# Mutations in a minibinder against a putative nucleotidyltransferase

The target is a putative nucleotidyltransferase from Pseudomonadota.

Target sequence: MRPSIALQQHRDRIREIALSHRVTDVRVFGSVLRGEDREGSDLDLLVDPTSETTYFDLGGIQYELSELLGLRVDVLTPGSLPERFKQKVLDEAQRV

Starting binder sequence: MSPFRAYLEEKARRKGVSEDIVDAVERRIRRLAEREGVDPDALANLDLAEAAARRAAERSGDSPRRKLRAARRFLSYAQRIDREIDRLLDRAAR

In silico complex, binder last:
Amino acid sequence: MRPSIALQQHRDRIREIALSHRVTDVRVFGSVLRGEDREGSDLDLLVDPTSETTYFDLGGIQYELSELLGLRVDVLTPGSLPERFKQKVLDEAQRV
Amino acid sequence: MSPFRAYLEEKARRKGVSEDIVDAVERRIRRLAEREGVDPDALANLDLAEAAARRAAERSGDSPRRKLRAARRFLSYAQRIDREIDRLLDRAAR
């Protein structure tokens, strides 16, 4: 299944799972936004952590969404992005 | 107290697990993480984890997909560690 189709079919559940962990927002970026995704593409997500968020939370999001969708899901935070790509990703990312 | 110990104590408190068990669980998890070259304190401290992720992504060259794969592996390890922690604490809580 293409990640863009999975996102469209499961948008509310994706948001629910992501926000059930200690993050305040979940956005999509990358090939899904540009319509360049194909079967086998990953779903790229950007989440906004709180001061209490740990990578255990992020690992949980990644795992649960991968299980739900049958897709590889990549989870990133703004602080984990390389500086030269950070602004581009932040400008293009769209709320789930 | 270290970030990882703090994380472990809070999780154990919610499960009703004694401090003696938390000591043993911490030692076991730190040995597993050392074998994999991962610092549990980084997993439990967002600033440390994000800095490590940035360094790993920068080493992956210009390929966005390689950067994302590296990040995915790191989070997969975090999740596996968290599952092992839960397994150990749940056994002790019974």

Every structure and outcome here is computed, not measured in a laboratory.

## Mutant 1: p.Ala53His

The predicted effect of p.Ala53His, in binder helix 4, is probably no real difference in affinity. Alanine rests against target Ser80, whereas the larger histidine reaches target Tyr55. Elsewhere, the salt bridge from binder Asp62 to target Arg84 disappears, as does the packing of binder Arg72 against target Gln62. Gains and losses may cancel, and the starting design remains the current lead.

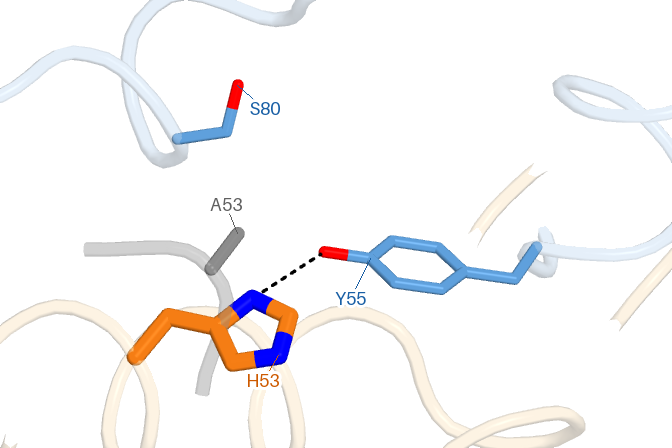
The p.Ala53His site, with the old side chain in gray, the new one in orange, and target Tyr55 and Ser80 in blue. In every panel, a dashed line is a polar contact in that particular model; the text goes by what most predictions agree on, which may be fewer bonds.

## Mutant 2: p.Ala71Arg

Modelling of p.Ala71Arg, in helix 5, indicates greatly improved binding. Alanine only grazes target Gln62 and Leu76. Arginine lies against Leu76 and hydrogen-bonds to target Tyr55 and the backbone of target Val75, so its length and polar tip plausibly exploit underused space. Binder Glu50 also gains packing with target Tyr55, although binder Asp62 loses its salt bridge and binder Leu75 leaves target Val75. This mutant becomes the current lead.

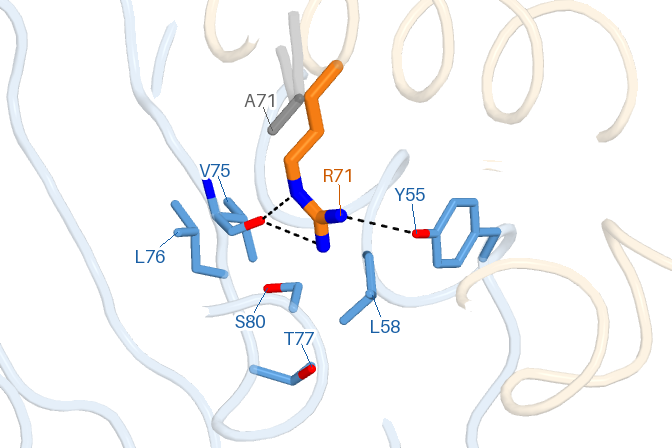
The p.Ala71Arg site with target Tyr55, Val75, Leu76 and their neighbors.

## Mutant 3: p.Ala49Val

With p.Ala49Val in helix 4, the binder is predicted to hold the target far more loosely. Both side chains touch target Tyr55, but the surroundings shift: binder Glu50 trades packing against that ring for hydrogen bonds, and binder Arg72 loses its contacts with target Gln62. Branched valine may be too bulky here, forcing the interface to rearrange. Alanine is kept.

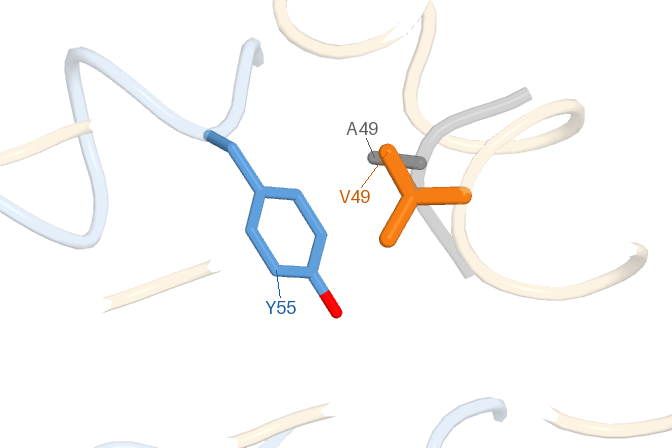
The p.Ala49Val site with target Tyr55.

## Mutant 4: p.Ala53His

Added to the lead carrying Arg71, p.Ala53His is expected to make it bind no differently. Ala53 has no stable target contact in this background, and histidine again reaches target Tyr55. Extra contact with an already well-surrounded ring seems to add little, and the mutation is not retained.

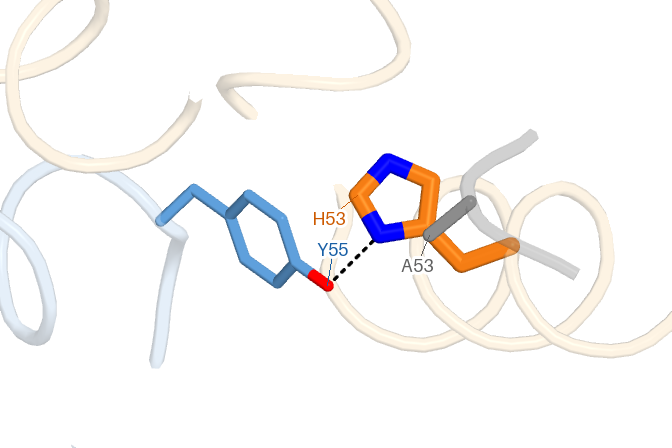
The p.Ala53His site with target Tyr55.

## Mutant 5: p.Arg72Glu

The prediction for p.Arg72Glu, in helix 5, is probably a large loss of affinity. Binder Arg72 forms salt bridges with target Asp42 and Asp74 and contacts target Gln62, despite lying near the target's own Arg72. Glutamate pairs with that target arginine but gives up the other contacts, and binder Leu68 parts from target Leu76. A negative charge appears poorly suited to a patch dominated by aspartates. The lead is unchanged.

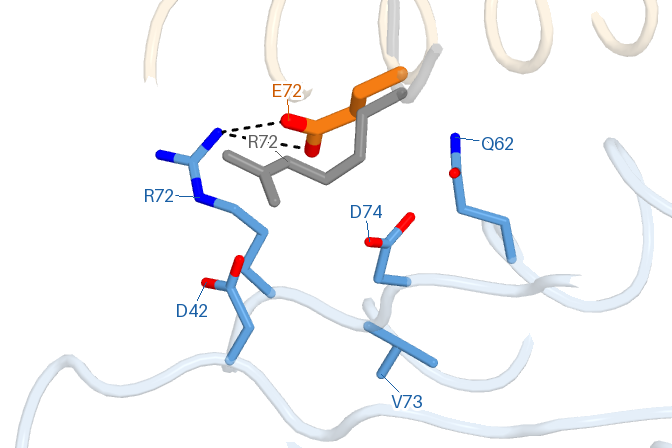
The binder's p.Arg72Glu site with target Asp42, Gln62, Arg72 and Asp74.

## Mutant 6: p.Leu68Tyr

The computed result for p.Leu68Tyr, in helix 5, is impaired binding. Leucine and tyrosine both lie against Leu76 on a target strand, so the contacts do not explain the loss. The larger, rigid ring may simply fit less well. Leucine stays.

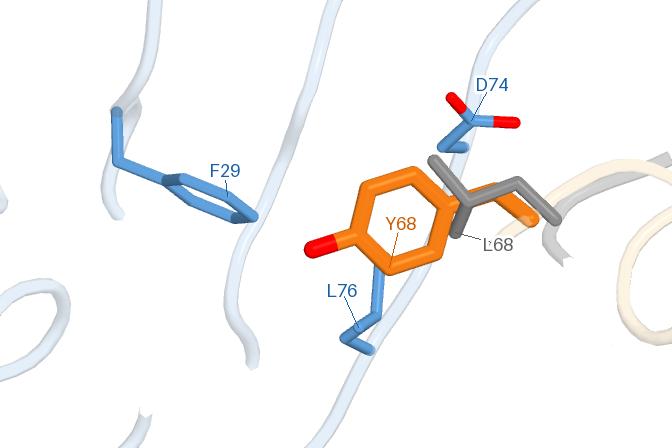
The p.Leu68Tyr site with target Phe29, Asp74 and Leu76.

## Mutant 7: p.Glu50Asn

Once p.Glu50Asn is introduced into helix 4, the binder is predicted to bind more loosely. Glutamate hydrogen-bonds to target Thr77 and nestles against target Tyr55, Gly79 and Ser80. Asparagine, uncharged and one carbon shorter, hardly reaches any of them, which suggests that polarity is of little use here without length. The lead keeps glutamate.

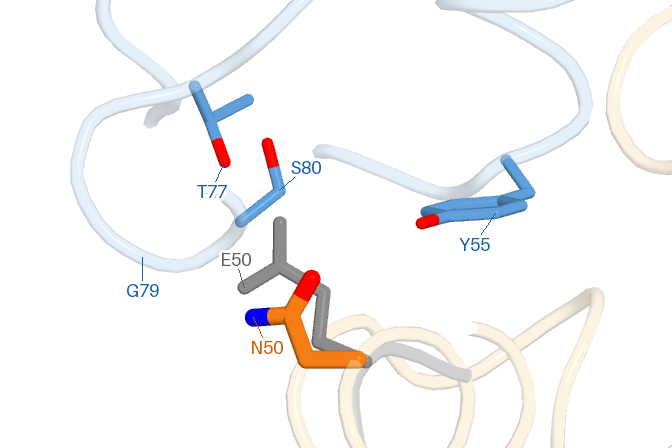
The p.Glu50Asn site with target Tyr55, Thr77, Gly79 and Ser80.

## Mutant 8: p.Tyr7Phe and p.Ala44Asn

Together, p.Tyr7Phe in helix 1 and p.Ala44Asn in helix 3 make predicted binding much worse. Binder residue 7 loses its hydroxyl but stays against target Phe56, and Asn44 now presses on the same ring, which alanine only brushed. Other contacts appear too, including binder Pro64 with target Phe85. These gains do not account for the decline, and neither mutation can be blamed alone. Both are discarded.

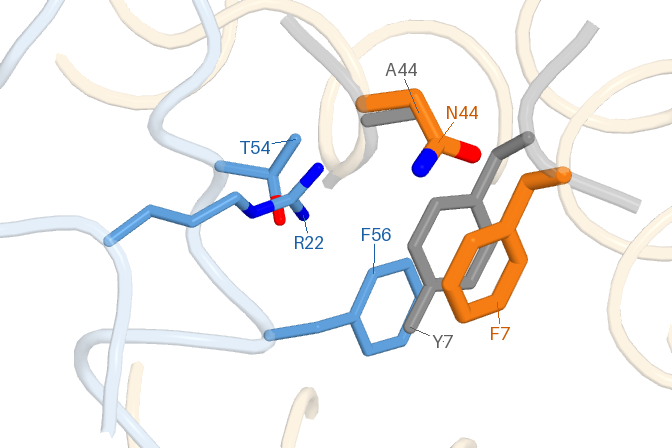
The p.Tyr7Phe and p.Ala44Asn sites with target Arg22, Thr54 and Phe56.

## Mutant 9: p.Ala49Gly and p.Gln79His

For p.Ala49Gly in helix 4 with p.Gln79His in helix 5, the prediction is a probable gain in affinity. Glycine largely gives up alanine's contact with target Tyr55, while histidine covers target Gly59 and Tyr63 as glutamine did. Binder Ala53 and Arg71 gain packing against target Tyr55, and binder Leu68 against target Asp74, though binder Leu46 leaves target Thr53.

Removing a methyl group may let the binder settle around the tyrosine, consistent with the valine result, but histidine could also be responsible. Both mutations pass into the current lead.

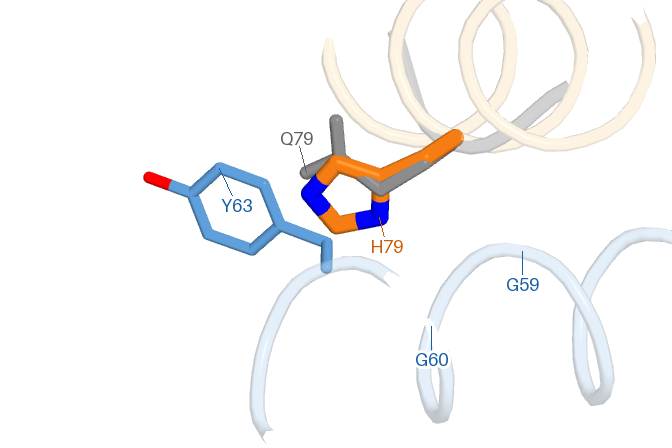
The p.Gln79His site with target Gly59, Gly60 and Tyr63.

## Mutant 10: p.Asp82Glu

Modelling of p.Asp82Glu, in helix 5, shows essentially unaltered binding. Either acid lies against target Phe56, although binder Ala78 loses contact with target Tyr55 in the mutant. The site seems to accommodate an extra methylene without profiting from it, and aspartate is retained.

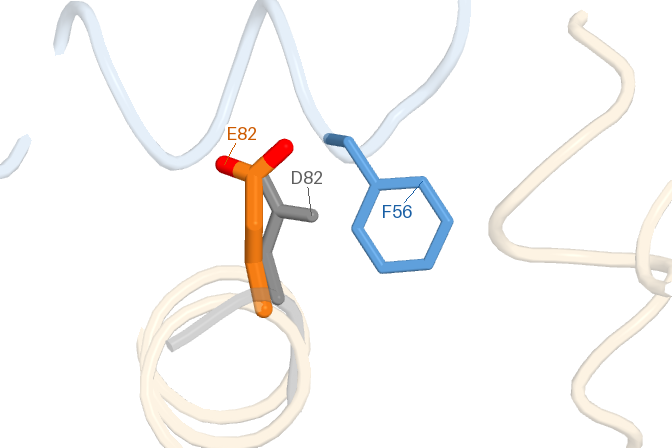
The p.Asp82Glu site with target Phe56.

## Mutant 11: p.Arg65Tyr

With p.Arg65Tyr in helix 5, the binder is expected to bind as before. Neither residue makes a lasting contact with the target, which probably explains why exchanging a charge for an aromatic ring matters so little. The current lead stands.

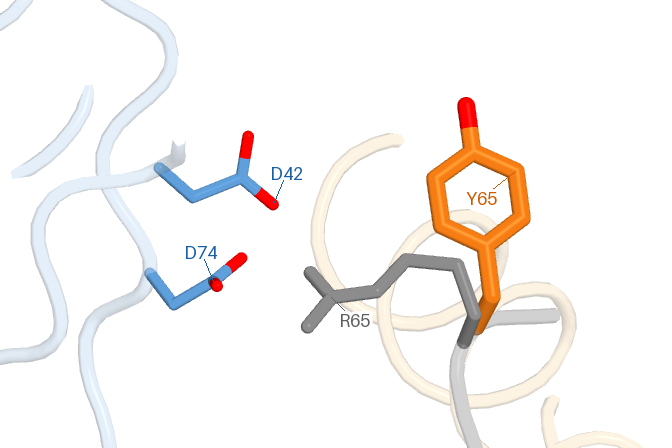
The p.Arg65Tyr site with target Asp42 and Asp74.

## Mutant 12: p.Leu75Arg and p.Ala78Leu

The helix 5 pair p.Leu75Arg and p.Ala78Leu is predicted to make the design bind far worse. In the lead, Leu75 fits against Tyr55, Leu58, Gly59 and Gln62 of the target helix, and binder Ala78 also meets Tyr55. The mutant cannot be placed reliably on the target, so its contacts are unknown. A buried charge, crowding beside the tyrosine, or both could be responsible. Neither mutation is kept.

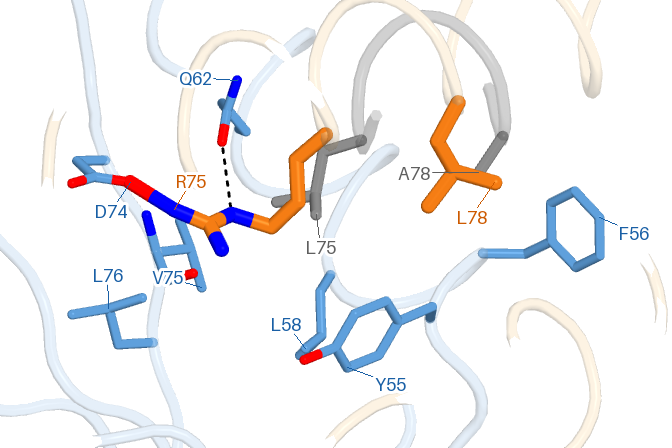
The p.Leu75Arg and p.Ala78Leu sites with target Tyr55, Phe56, Leu58, Gln62 and nearby residues.

## Mutant 13: p.Ala42Ser and p.His79Tyr

Combining p.Ala42Ser in helix 3 with p.His79Tyr in helix 5 probably makes no real difference to predicted affinity. Binder residue 42 only skims target Tyr55 in either form. Tyr79 keeps histidine's contacts with target Gly59 and Tyr63 and extends to Gly60, while binder Arg72 loses packing against target Asp74. Glycines leave a helix surface open, which may suit either flat ring. The lead is unchanged.

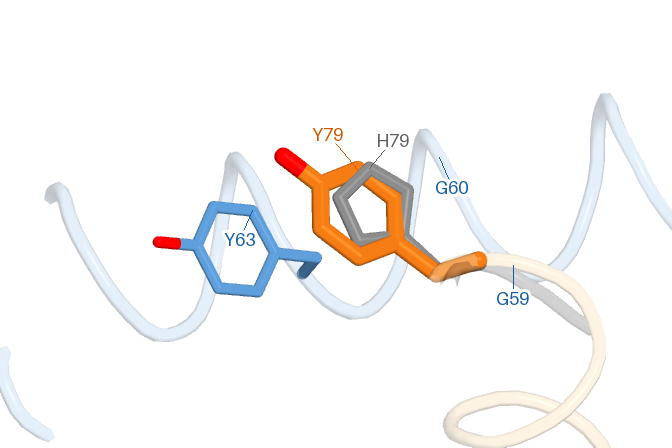
The p.His79Tyr site with target Gly59, Gly60 and Tyr63.

## Mutant 14: p.Glu50Gln and p.Arg71Ile

The computed outcome for p.Glu50Gln in helix 4 with p.Arg71Ile in helix 5 is roughly unaltered binding. Glutamine preserves the hydrogen bond to target Thr77 and the contact with target Tyr55. Isoleucine loses arginine's hydrogen bonds but still meets target Leu76. Among other shifts, binder Pro64 and Lys67 reach target Phe85 and Pro82, respectively.

Filling the space beside target Leu76 may therefore be part of arginine's value, although compensation between the mutations cannot be excluded. The lead keeps Glu50 and Arg71.

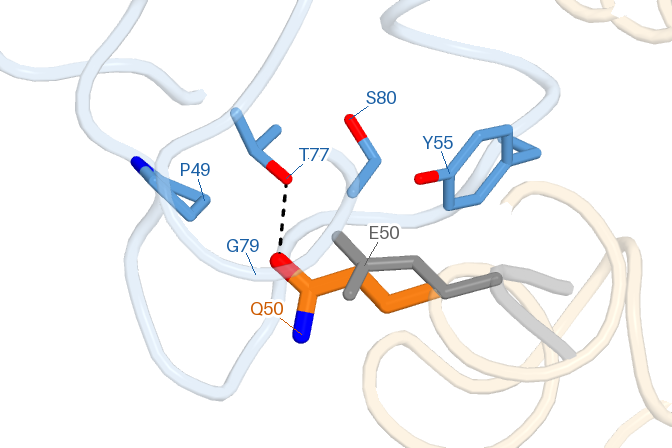
The p.Glu50Gln site with target Pro49, Tyr55, Thr77, Gly79 and Ser80.

## Mutant 15: p.Glu50Ile

Carrying p.Glu50Ile in helix 4, the binder is predicted to grip the target more loosely. Isoleucine touches target Tyr55 and Gly79 but cannot replace glutamate's hydrogen bond to target Thr77. Hydrogen bonds from binder Arg54 to the target Gly79 backbone and from binder Arg71 to target Tyr55 also vanish. A long polar residue here apparently supports a wider network, and glutamate stays.

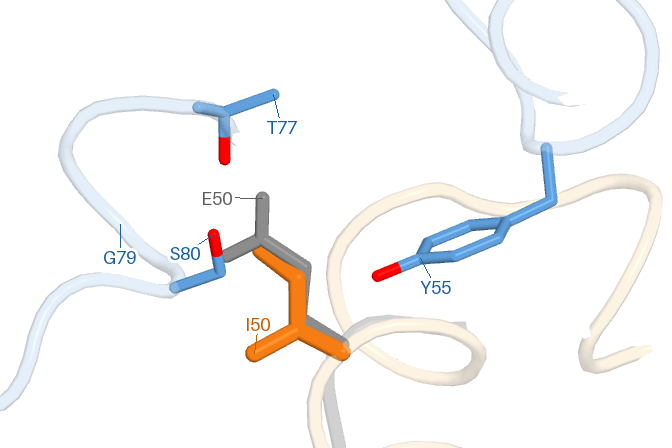
The p.Glu50Ile site with target Tyr55, Thr77, Gly79 and Ser80.

## Mutant 16: p.His79Ile

In helix 5, p.His79Ile makes modelled binding worse. Isoleucine contacts target Gly59 and Tyr63 just as histidine does, and binder Arg83 gains contact with that tyrosine, so the contacts alone offer no explanation. A branched aliphatic side chain may match this shallow surface less well than a planar group. Histidine is retained.

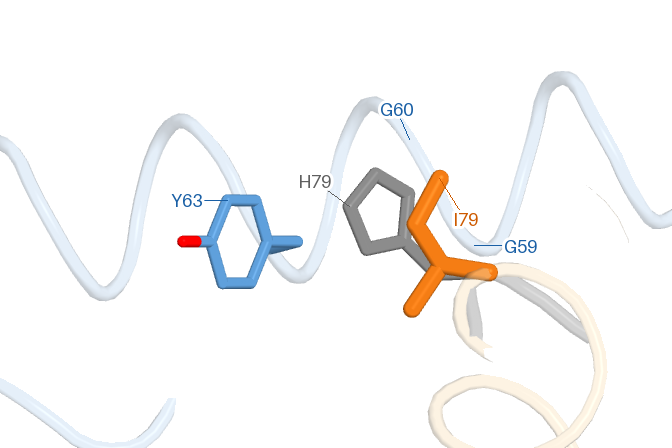
The p.His79Ile site with target Gly59, Gly60 and Tyr63.

## Mutant 17: p.Ala44Gly and p.Leu68Pro

The forecast for p.Ala44Gly in helix 3 with p.Leu68Pro in helix 5 is probably a large drop in affinity. Binder residue 44 remains at the fringe of target Thr54 and Phe56. Leu68 sits against target Asp74 and Leu76, whereas proline scarcely reaches Asp74, and binder Ala53 also loses target Tyr55. Both glycine and proline can destabilize helices, so the damage may go beyond lost packing and cannot be assigned to either. Both are dropped.

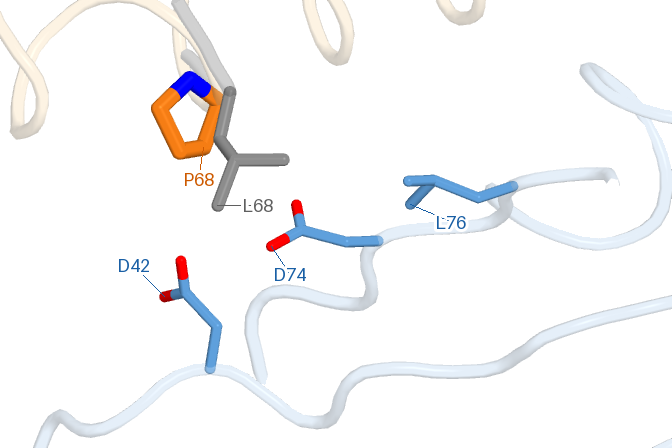
The p.Leu68Pro site with target Asp42, Asp74 and Leu76.

## Mutant 18: p.Ser76Arg

Modelling of p.Ser76Arg, in helix 5, gives about the same binding. Serine hydrogen-bonds to target Gln62, while arginine makes only glancing contact with it. That bond appears dispensable, perhaps because binder Arg72 and Leu75 still engage the same glutamine. The lead keeps serine.

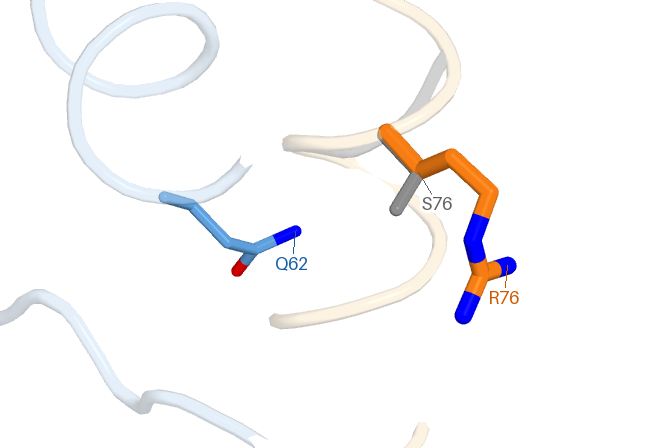
The p.Ser76Arg site with target Gln62.

## Mutant 19: p.Arg72Val

Once p.Arg72Val is placed in helix 5, the binder is expected to bind less tightly. Valine keeps the backbone hydrogen bond to target Gln62 and touches target Asp74, but the salt bridges to target Asp42 and Asp74 are gone. Binder Arg71 also loses packing against target Tyr55, and binder Arg14 approaches the like-charged target Arg22. As with glutamate, relieving repulsion from target Arg72 seems not to repay the lost bridges. The mutation is not kept.

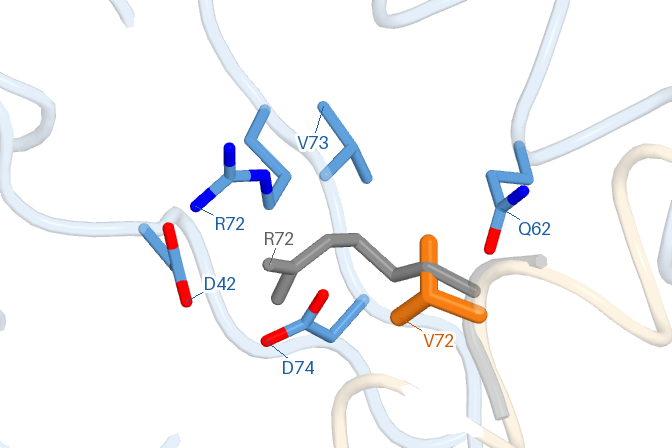
The binder's p.Arg72Val site with target Asp42, Gln62, Arg72 and Asp74.

## The final design: p.Ala49Gly, p.Ala71Arg and p.Gln79His

The best design overall is mutant 9, which inherits p.Ala71Arg and adds p.Ala49Gly and p.Gln79His. It is predicted to bind far better than the starting design, and its interface is modelled with confidence.

Final binder sequence: MSPFRAYLEEKARRKGVSEDIVDAVERRIRRLAEREGVDPDALANLDLGEAAARRAAERSGDSPRRKLRARRRFLSYAHRIDREIDRLLDRAAR

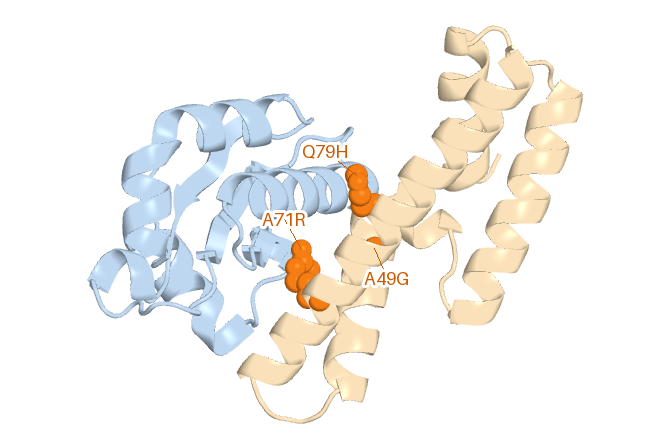
The final complex, with the target in pale blue, the binder in pale orange, and side chains that differ from the start as orange spheres.

## What this target wants from a binder

The predictions favor a binder that closely surrounds target Tyr55 and Phe56. Binder Leu46, Ala53, Phe74, Leu75 and Ala78 line the tyrosine, while binder Phe4, Tyr7, Leu43, Ile81 and Asp82 meet the phenylalanine. A backbone hydrogen bond also joins binder Leu43 to target Tyr55. Many of these positions are never varied, so their importance is inferred from the structure.

At binder position 71, the clearest single gain comes from arginine, which reaches target Tyr55, Val75 and Leu76, though isoleucine is tolerated alongside Gln50. Binder position 72 favors a positive charge facing target Asp42 and Asp74, and position 50 a polar side chain long enough to hydrogen-bond to target Thr77. The binder also fares best with a very small residue at 49, leucine at 68, and a flat ring such as histidine or tyrosine at 79, although the benefits of Gly49 and His79 are seen only together.

The predictions disfavor valine at binder position 49, short or nonpolar residues at 50, tyrosine at 68, loss or reversal of the charge at 72, and isoleucine at 79. They also argue against the pairs Arg75 with Leu78, Gly44 with Pro68, and Phe7 with Asn44. The substitutions tried at binder positions 53, 65, 76 and 82 change little, and an added contact does not by itself mean better predicted binding.